# Minibinder substitutions against RNA polymerase subunit sigma-24

The target is RNA polymerase subunit sigma-24 from Bacillales.

Target sequence: MQEDIIREIKKGNREAFRSLYDEYASYAIRTAKAITRNDEHAKDAVQEAFIRVYRNISSYDTALSFNAWFYRILVNECNRLLNKEKKNSPINTALDEHYTQQMEHSKENIADLYEIIQNMSDLYRIPILLKYIKGFSEREIAQILELNQNTVKSRLFNGRNLLKKQLHLTEMEGI

Starting binder: MSSIPKKMAWNIAIDIIRDYRDAGLFSKAKGSLKKLIEEIIVSDDKDELLYDLKKIKNAEDLEKLLEKLEKVYKKEQ

Predicted starting complex, target first:
């Protein structure tokens, strides 16, 4: 991301903000869809994230990664919607049906892995999604989730351990 | 049209193999790599990769094969 674009957005340049939107929107919506497991909530989260970026970019500290700053805002909006959904629908029947429909369209071992990820506890699920959708570093994930970097490393490691059985990468094969 | 789930599975599998390497679980790393090659690689390079896998003797050989595998995978994408 070019620092010149950030500087121009701080000056109120709307075309610079449009360039930021064009650069970020594709992966933002993919990430938000994965986290919220709800296409409408993902659209809302991304829209709100860009509104908050526009409003608060004058206070953005350029000593910090802009990617991490943007995604902290986005993930916070996704989490707010996840928490709101839990209050309104304590039983996750709609999420189960939505996930099942995606799986029917992705009939490969890879699709099964994504289903397993989406049924993980958010403790492991969200760091895994951040790591493997866009490829954030452990440091960036720590900044996004406001966690200690060692905590992120541990959650990623434990999350991968939960996936070993589905990839048939366990010790049970008698070696 | 998105290949995100396939790319995720690949990168997760590669990192699991590296977790086994780092833990000194060499047999598990080789077994996991064999399965990944057999299930994902479709090009003529598959047989060469499986042959190279059989000849791995240490962690350095394993990492060299992982690098070769990543190049083949990118080419197939």

Every structure and binding change described here is computed by a predictive model, not measured.

## Mutant 1

The combination p.Pro5Leu + p.Lys28His + p.Gly31Lys is predicted to bind more tightly than the starting binder and becomes the baseline. In binder helix 1, Leu5 rests against target Tyr114, as proline does. In helix 2, His28 trades lysine's contact with target Glu171 for a faint touch on Gly174 and Ile175, while binder Lys31 just reaches target Glu173. Replacing proline and glycine may steady the helices, but the pose also shifts, and no substitution can be credited from this mutant alone.

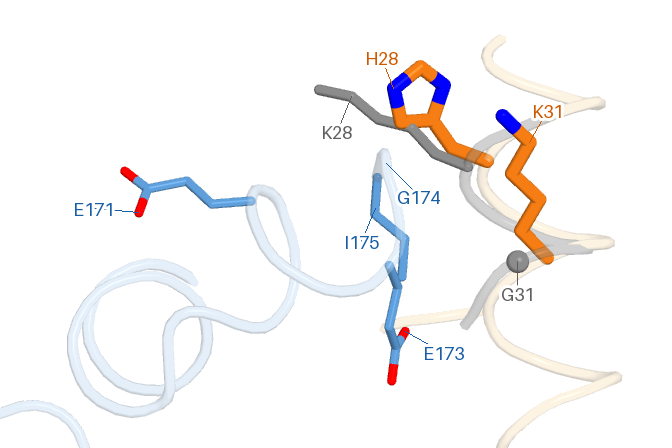
The p.Lys28His + p.Gly31Lys substitutions near target Glu171, Glu173, Gly174 and Ile175, with old side chains gray, new ones orange and target residues blue. The close-ups each come from a single predicted structure, whose polar contacts are dashed; the text goes by what most predictions agree on, which may be fewer bonds.

## Mutant 2

With p.Asp52Glu, predicted binding is essentially unchanged, and the baseline stands. This position lies in binder helix 3, where neither aspartate nor glutamate keeps in contact with the target. A longer side chain of the same charge apparently matters little away from the interface.

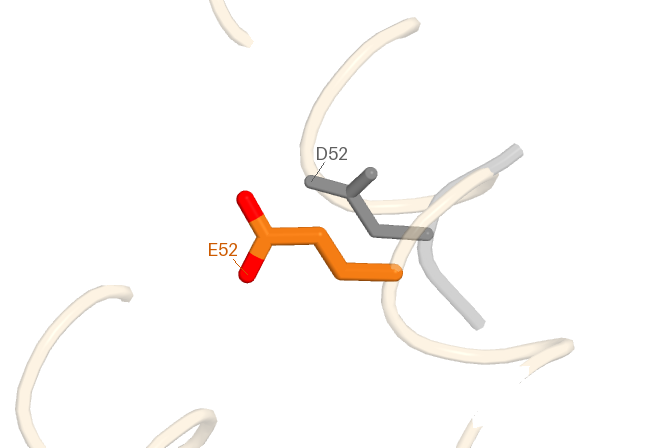
The p.Asp52Glu substitution, with no target residue near enough to draw.

## Mutant 3

The reversion p.Lys31Gly leaves predicted binding about the same. Glycine gives up the glancing contact between helix 2 and target Glu173, which suggests that this lysine contributes little to the gain in mutant 1. The baseline keeps Lys31.

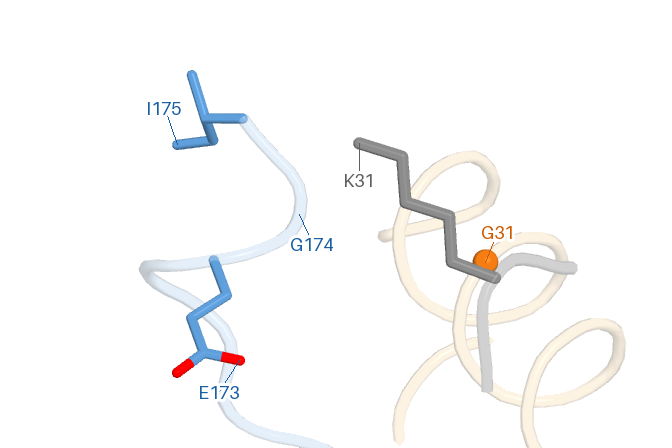
The p.Lys31Gly substitution with target Glu173, Gly174 and Ile175.

## Mutant 4

The pair p.Asp19Gln + p.Lys35Asp is strongly disfavored by the calculation and is dropped. In the baseline, Asp19 of helix 1 lies against target Phe157 and forms a salt bridge with target Arg160. Glutamine still touches Phe157 and hydrogen-bonds to target Arg160 and Asn161, but it has no charge to pair with the arginine. In helix 2, Lys35 has no lasting partner, whereas Asp35 puts a negative charge close to target Glu171.

The binder also shifts, bringing its Ile12 against target Leu113 and its Glu39 into a hydrogen bond with target Asn109. The lost salt bridge, the new repulsion or both probably outweigh these gains, though their effects cannot be separated.

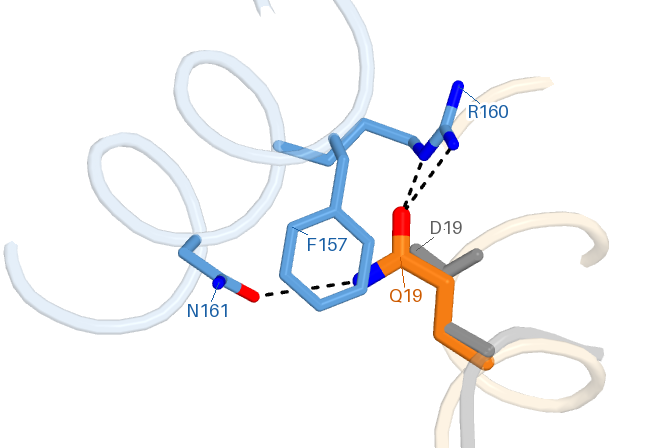
The p.Asp19Gln substitution with target Phe157, Arg160 and Asn161.

## Mutant 5

The calculation favors p.Tyr20Phe + p.Ile40Leu, and both substitutions enter the baseline. Tyr20 in helix 1 leans on target Lys164. Phenylalanine keeps that contact and adds target Leu169, a nonpolar neighbor that may suit a ring without a hydroxyl. In helix 2, Leu40 reaches target Ile110, where isoleucine makes no consistent contact.

The pose moves as well. Binder Met8 exchanges target Ile133 for Ile117, and binder Ala9 and Ile12 meet target Leu113. Fuller hydrophobic packing across both helices is a plausible explanation, with the share of each substitution unknown.

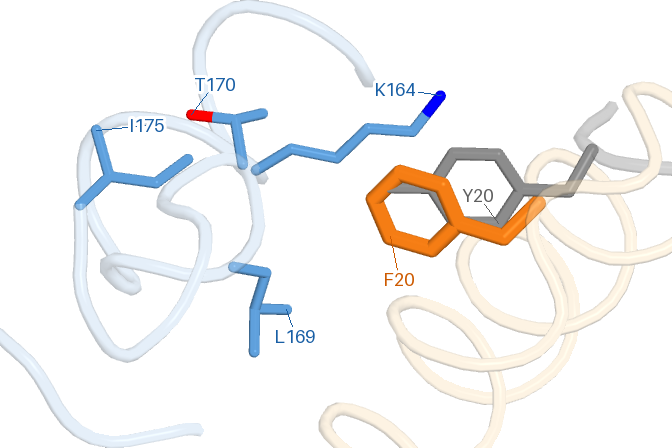
The p.Tyr20Phe substitution with target Lys164, Leu169, Thr170 and Ile175.

## Mutant 6

A binder carrying p.Ala13Met is predicted to bind more tightly and becomes the new baseline. Both side chains touch target Ile110 from helix 1, so the changes in partners occur elsewhere. Binder Met8 gains target Leu113 and Ile133, binder Lys35 gains target Leu169, and binder Ala9 loosens its contact with Leu113. The long, flexible methionine may fill the space beside Ile110 better than a methyl group can, letting its neighbors settle against the target.

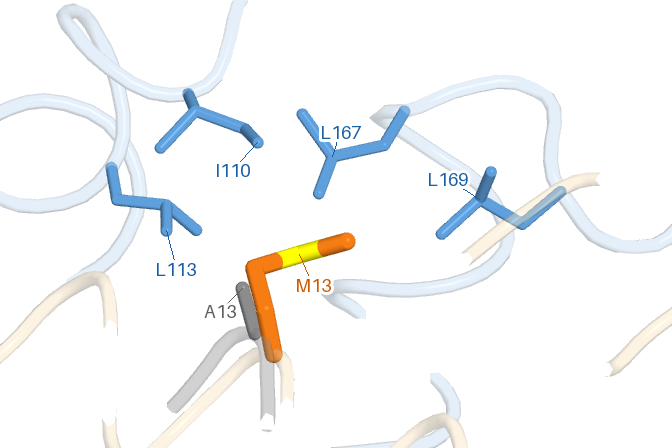
The p.Ala13Met substitution with target Ile110, Leu113, Leu167 and Leu169.

## Mutant 7

Together, p.Met8Gly + p.Ala9Pro + p.Lys31Ser give a binder predicted to bind far more weakly, so the baseline stays. Baseline Met8 sits among target Leu113, Tyr114, Ile117, Tyr132 and Ile133, and Ala9 grazes target Ile110 and Leu113. Binder Lys31 by now touches target Leu169 and hydrogen-bonds to the backbone of His168 and Glu171.

The mutant cannot be placed reliably on the target, so its contacts are unknown. Glycine removes a large hydrophobic side chain, and an adjacent glycine and proline could disrupt helix 1. Either effect might explain the loss, but this mutant does not separate them from the shortening of residue 31.

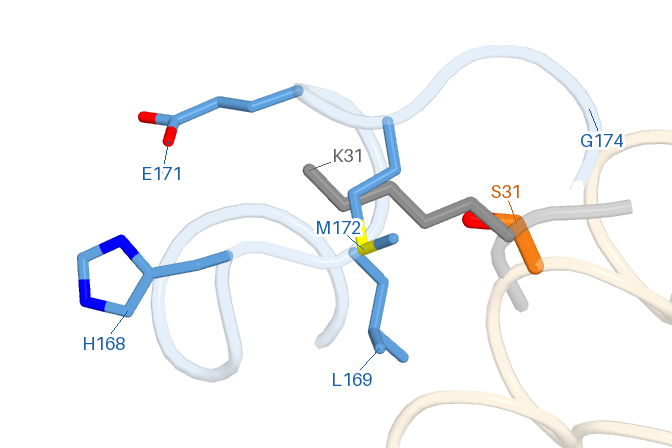
The p.Lys31Ser substitution with target His168, Leu169, Glu171, Met172 and Gly174.

## Mutant 8

On its own, p.Ser32Asp is heavily disfavored by the calculation and is not kept. Ser32 in helix 2 sits against target Leu169, while aspartate instead touches and hydrogen-bonds to target His168. Binder Phe20 also loses Leu169, Met8 loses target Leu113, and Asp15 loses its salt bridge to target Lys131. New contacts from binder Met13 to target Leu113 and Leu167 do not make up the difference. A carboxylate is probably a poor neighbor for the nonpolar Leu169, and the disturbance seems to spread to helix 1.

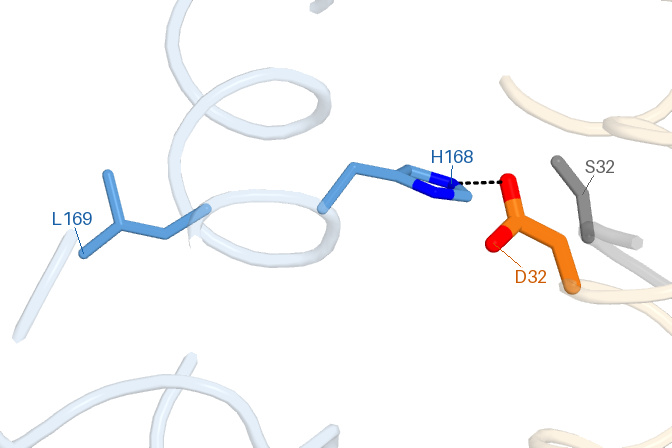
The p.Ser32Asp substitution with target His168 and Leu169.

## Mutant 9

The mutant p.Leu5Ile + p.Ile12Met + p.His28Trp is predicted to bind more weakly, leaving the baseline in place. Binder residue 5 keeps its contact with target Tyr114. Met12 retains target Tyr132 and Leu163 but swaps Leu113 for Ile117 and Ile128, and binder Ile4 picks up target Ile133. In helix 2, Trp28 still touches target Thr170 but lacks histidine's hydrogen bond to that backbone and its contact with target Met172. A looser hold on this loop could account for the decline, as could a poorer fit in helix 1.

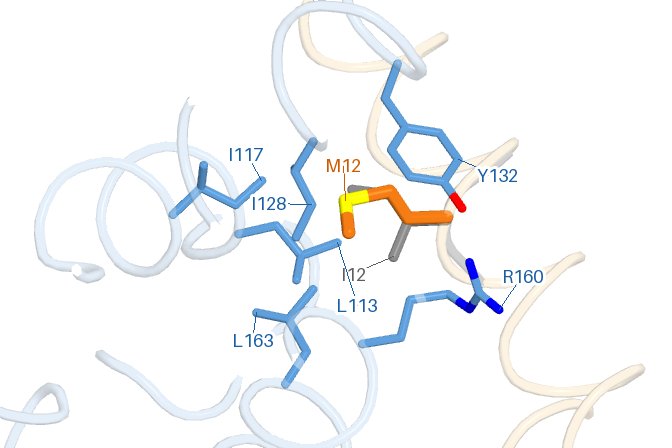
The p.Ile12Met substitution with target Leu113, Ile117, Ile128, Tyr132, Arg160 and Leu163.

## Mutant 10

The substitution p.Leu36Val makes no clear difference to predicted binding, and the baseline retains leucine. Leu36 in helix 2 presses against target Ile110, which the shorter valine only brushes. Binder Lys35 loses target Leu169, while binder Met13 gains target Leu113 and Leu167. These packing changes may roughly cancel.

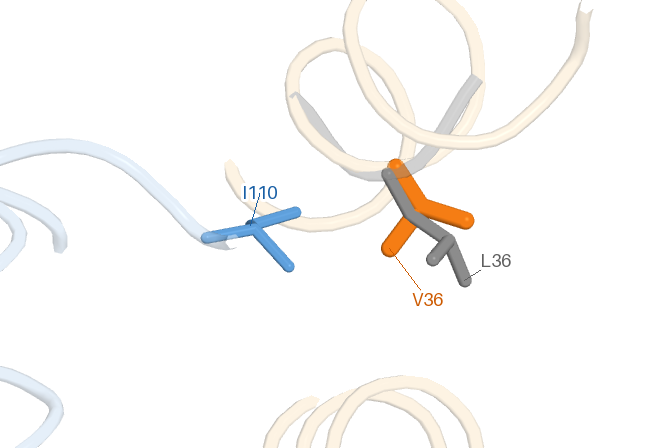
The p.Leu36Val substitution with target Ile110.

## Mutant 11

The calculation neither favors nor disfavors p.Leu33Ala, so Leu33 stays. Although it belongs to helix 2, this position has no regular target partner with either side chain. Binder Met13 gains a contact with target Leu113, to no evident effect.

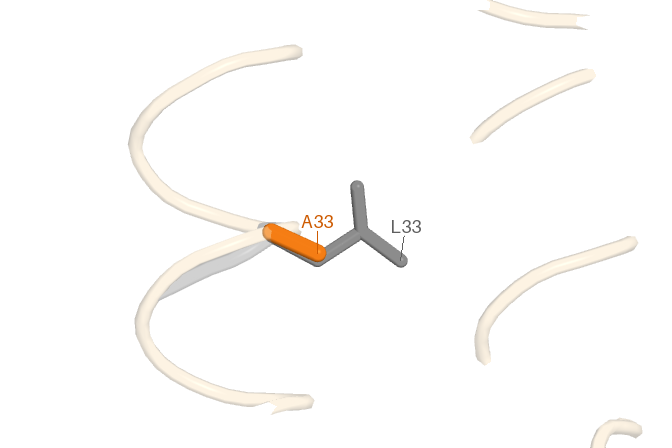
The p.Leu33Ala substitution, with no target residue close enough to show.

## Mutant 12

For p.Ile16Val, predicted binding stays level with the baseline, which keeps isoleucine. Both residues lie against target Arg160 and Lys164 from helix 1. Valine is also branched and nonpolar, and it appears large enough to preserve that packing.

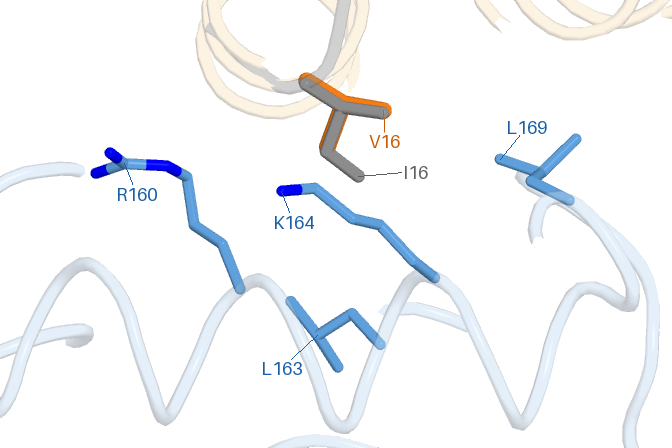
The p.Ile16Val substitution with target Arg160, Leu163, Lys164 and Leu169.

## Mutant 13

With p.Ile16Glu + p.Ser32Leu, the binder is predicted to bind much more weakly, and neither substitution is kept. Glu16 forms salt bridges with target Arg160 and Lys164, the residues that isoleucine rests on, and Leu32 touches target Leu169 as serine does. Binder Ile4 gains target Ile133, and Met13 gains target Leu113. However, binder Met8 loses Leu113, Asp15 loses its salt bridge to target Lys131, and Asp19 parts from target Phe157.

Burying a charge at position 16 may cost more than the new salt bridges return, or leucine may be too bulky at position 32. Neither substitution is tested alone.

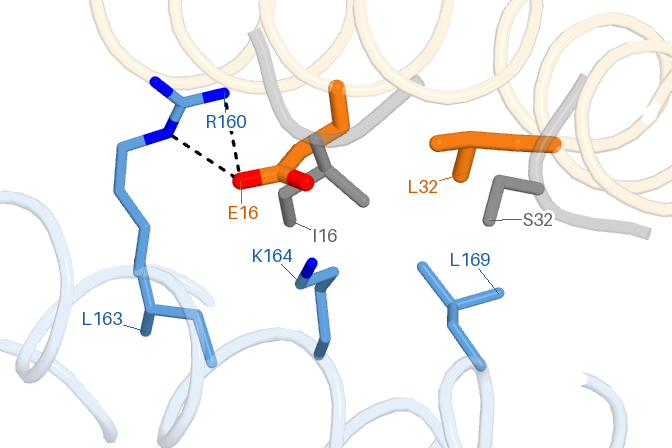
The p.Ile16Glu + p.Ser32Leu substitutions with target Arg160, Leu163, Lys164 and Leu169.

## Mutant 14

The set p.Lys31Gly + p.Ser32Ala + p.Asp45Glu is predicted to bind about as well as the baseline and is not adopted. Gly31 forfeits lysine's hydrogen bonds to the backbone of target His168 and Glu171 and only skims Leu169. Binder Ala32 preserves serine's contact with Leu169, and position 45 in helix 3 stays clear of the target. The result suggests that a small side chain suffices at position 32, with or without a hydroxyl.

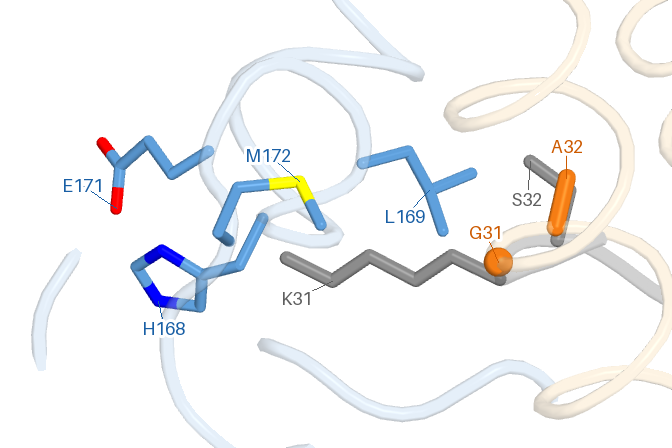
The p.Lys31Gly + p.Ser32Ala substitutions with target His168, Leu169, Glu171 and Met172.

## Mutant 15

Combining p.Ile4Arg + p.Lys31Gly + p.Glu70Ser has no appreciable effect on predicted binding, and the baseline holds. Arg4 in helix 1 lies against target Arg30 as isoleucine does, despite their like charges, perhaps because solvent screens them. Gly31 loses lysine's hold on the target loop, and position 70 in helix 4 has no persistent target contact before or after. The hydrogen bonds from Lys31 again look dispensable.

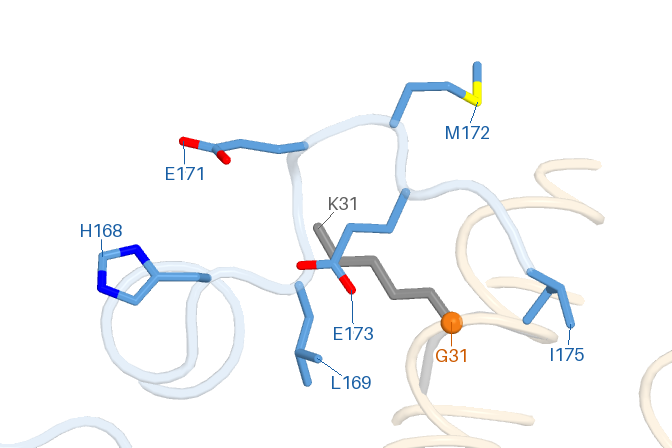
The p.Lys31Gly substitution with target His168, Leu169, Glu171, Met172, Glu173 and Ile175.

## Final design

The best design overall is mutant 6, which is predicted to bind far more tightly than the starting binder. It carries p.Pro5Leu + p.Ala13Met + p.Tyr20Phe + p.Lys28His + p.Gly31Lys + p.Ile40Leu.

Final sequence: MSSILKKMAWNIMIDIIRDFRDAGLFSHAKKSLKKLIEELIVSDDKDELLYDLKKIKNAEDLEKLLEKLEKVYKKEQ

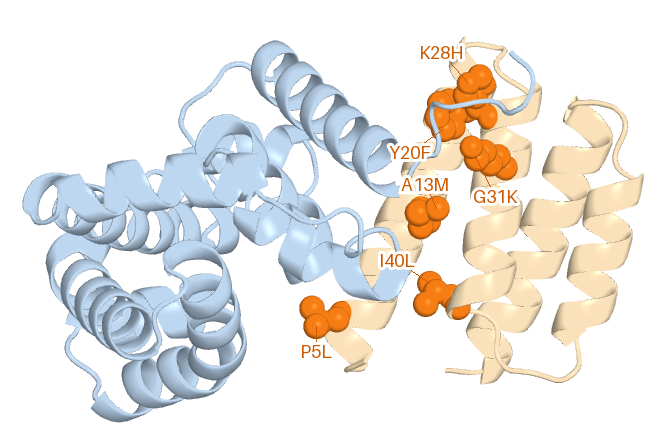
The whole final complex, with the target pale blue, the binder pale orange and side chains that differ from the start as orange spheres.

## What this target wants from a binder

The predictions favor an intact helix 1 with a hydrophobic face. Binder Leu5, Met8 and Ile12 cover the target surface around Leu113, Tyr114 and Tyr132. Methionine at position 13, beside target Ile110, is the only gain traced to a single substitution. Further along, isoleucine or valine suits position 16, flanked by the acidic Asp15 and Asp19, which pair with the target's basic Lys131, Arg160 and Lys164.

Nonpolar contact with target Leu169 and Ile110 is also favored, with binder Phe20 and Leu40 improving the prediction as a pair. Position 32 does best with a small, uncharged serine or alanine. His28 may help hold the target loop at Thr170, while binder positions 4, 31, 33, 36, 45, 52 and 70 each tolerate a substitution.

The clearest thing to avoid is aspartate at position 32. Combined substitutions also argue, less directly, against glycine and proline at positions 8 and 9, a neutral residue 19 with an acidic residue 35, a charged residue 16 with a bulky residue 32, and Ile5 with Met12 and Trp28. In these predictions, new hydrogen bonds and salt bridges do not compensate for disturbing the existing packing and charge pairs.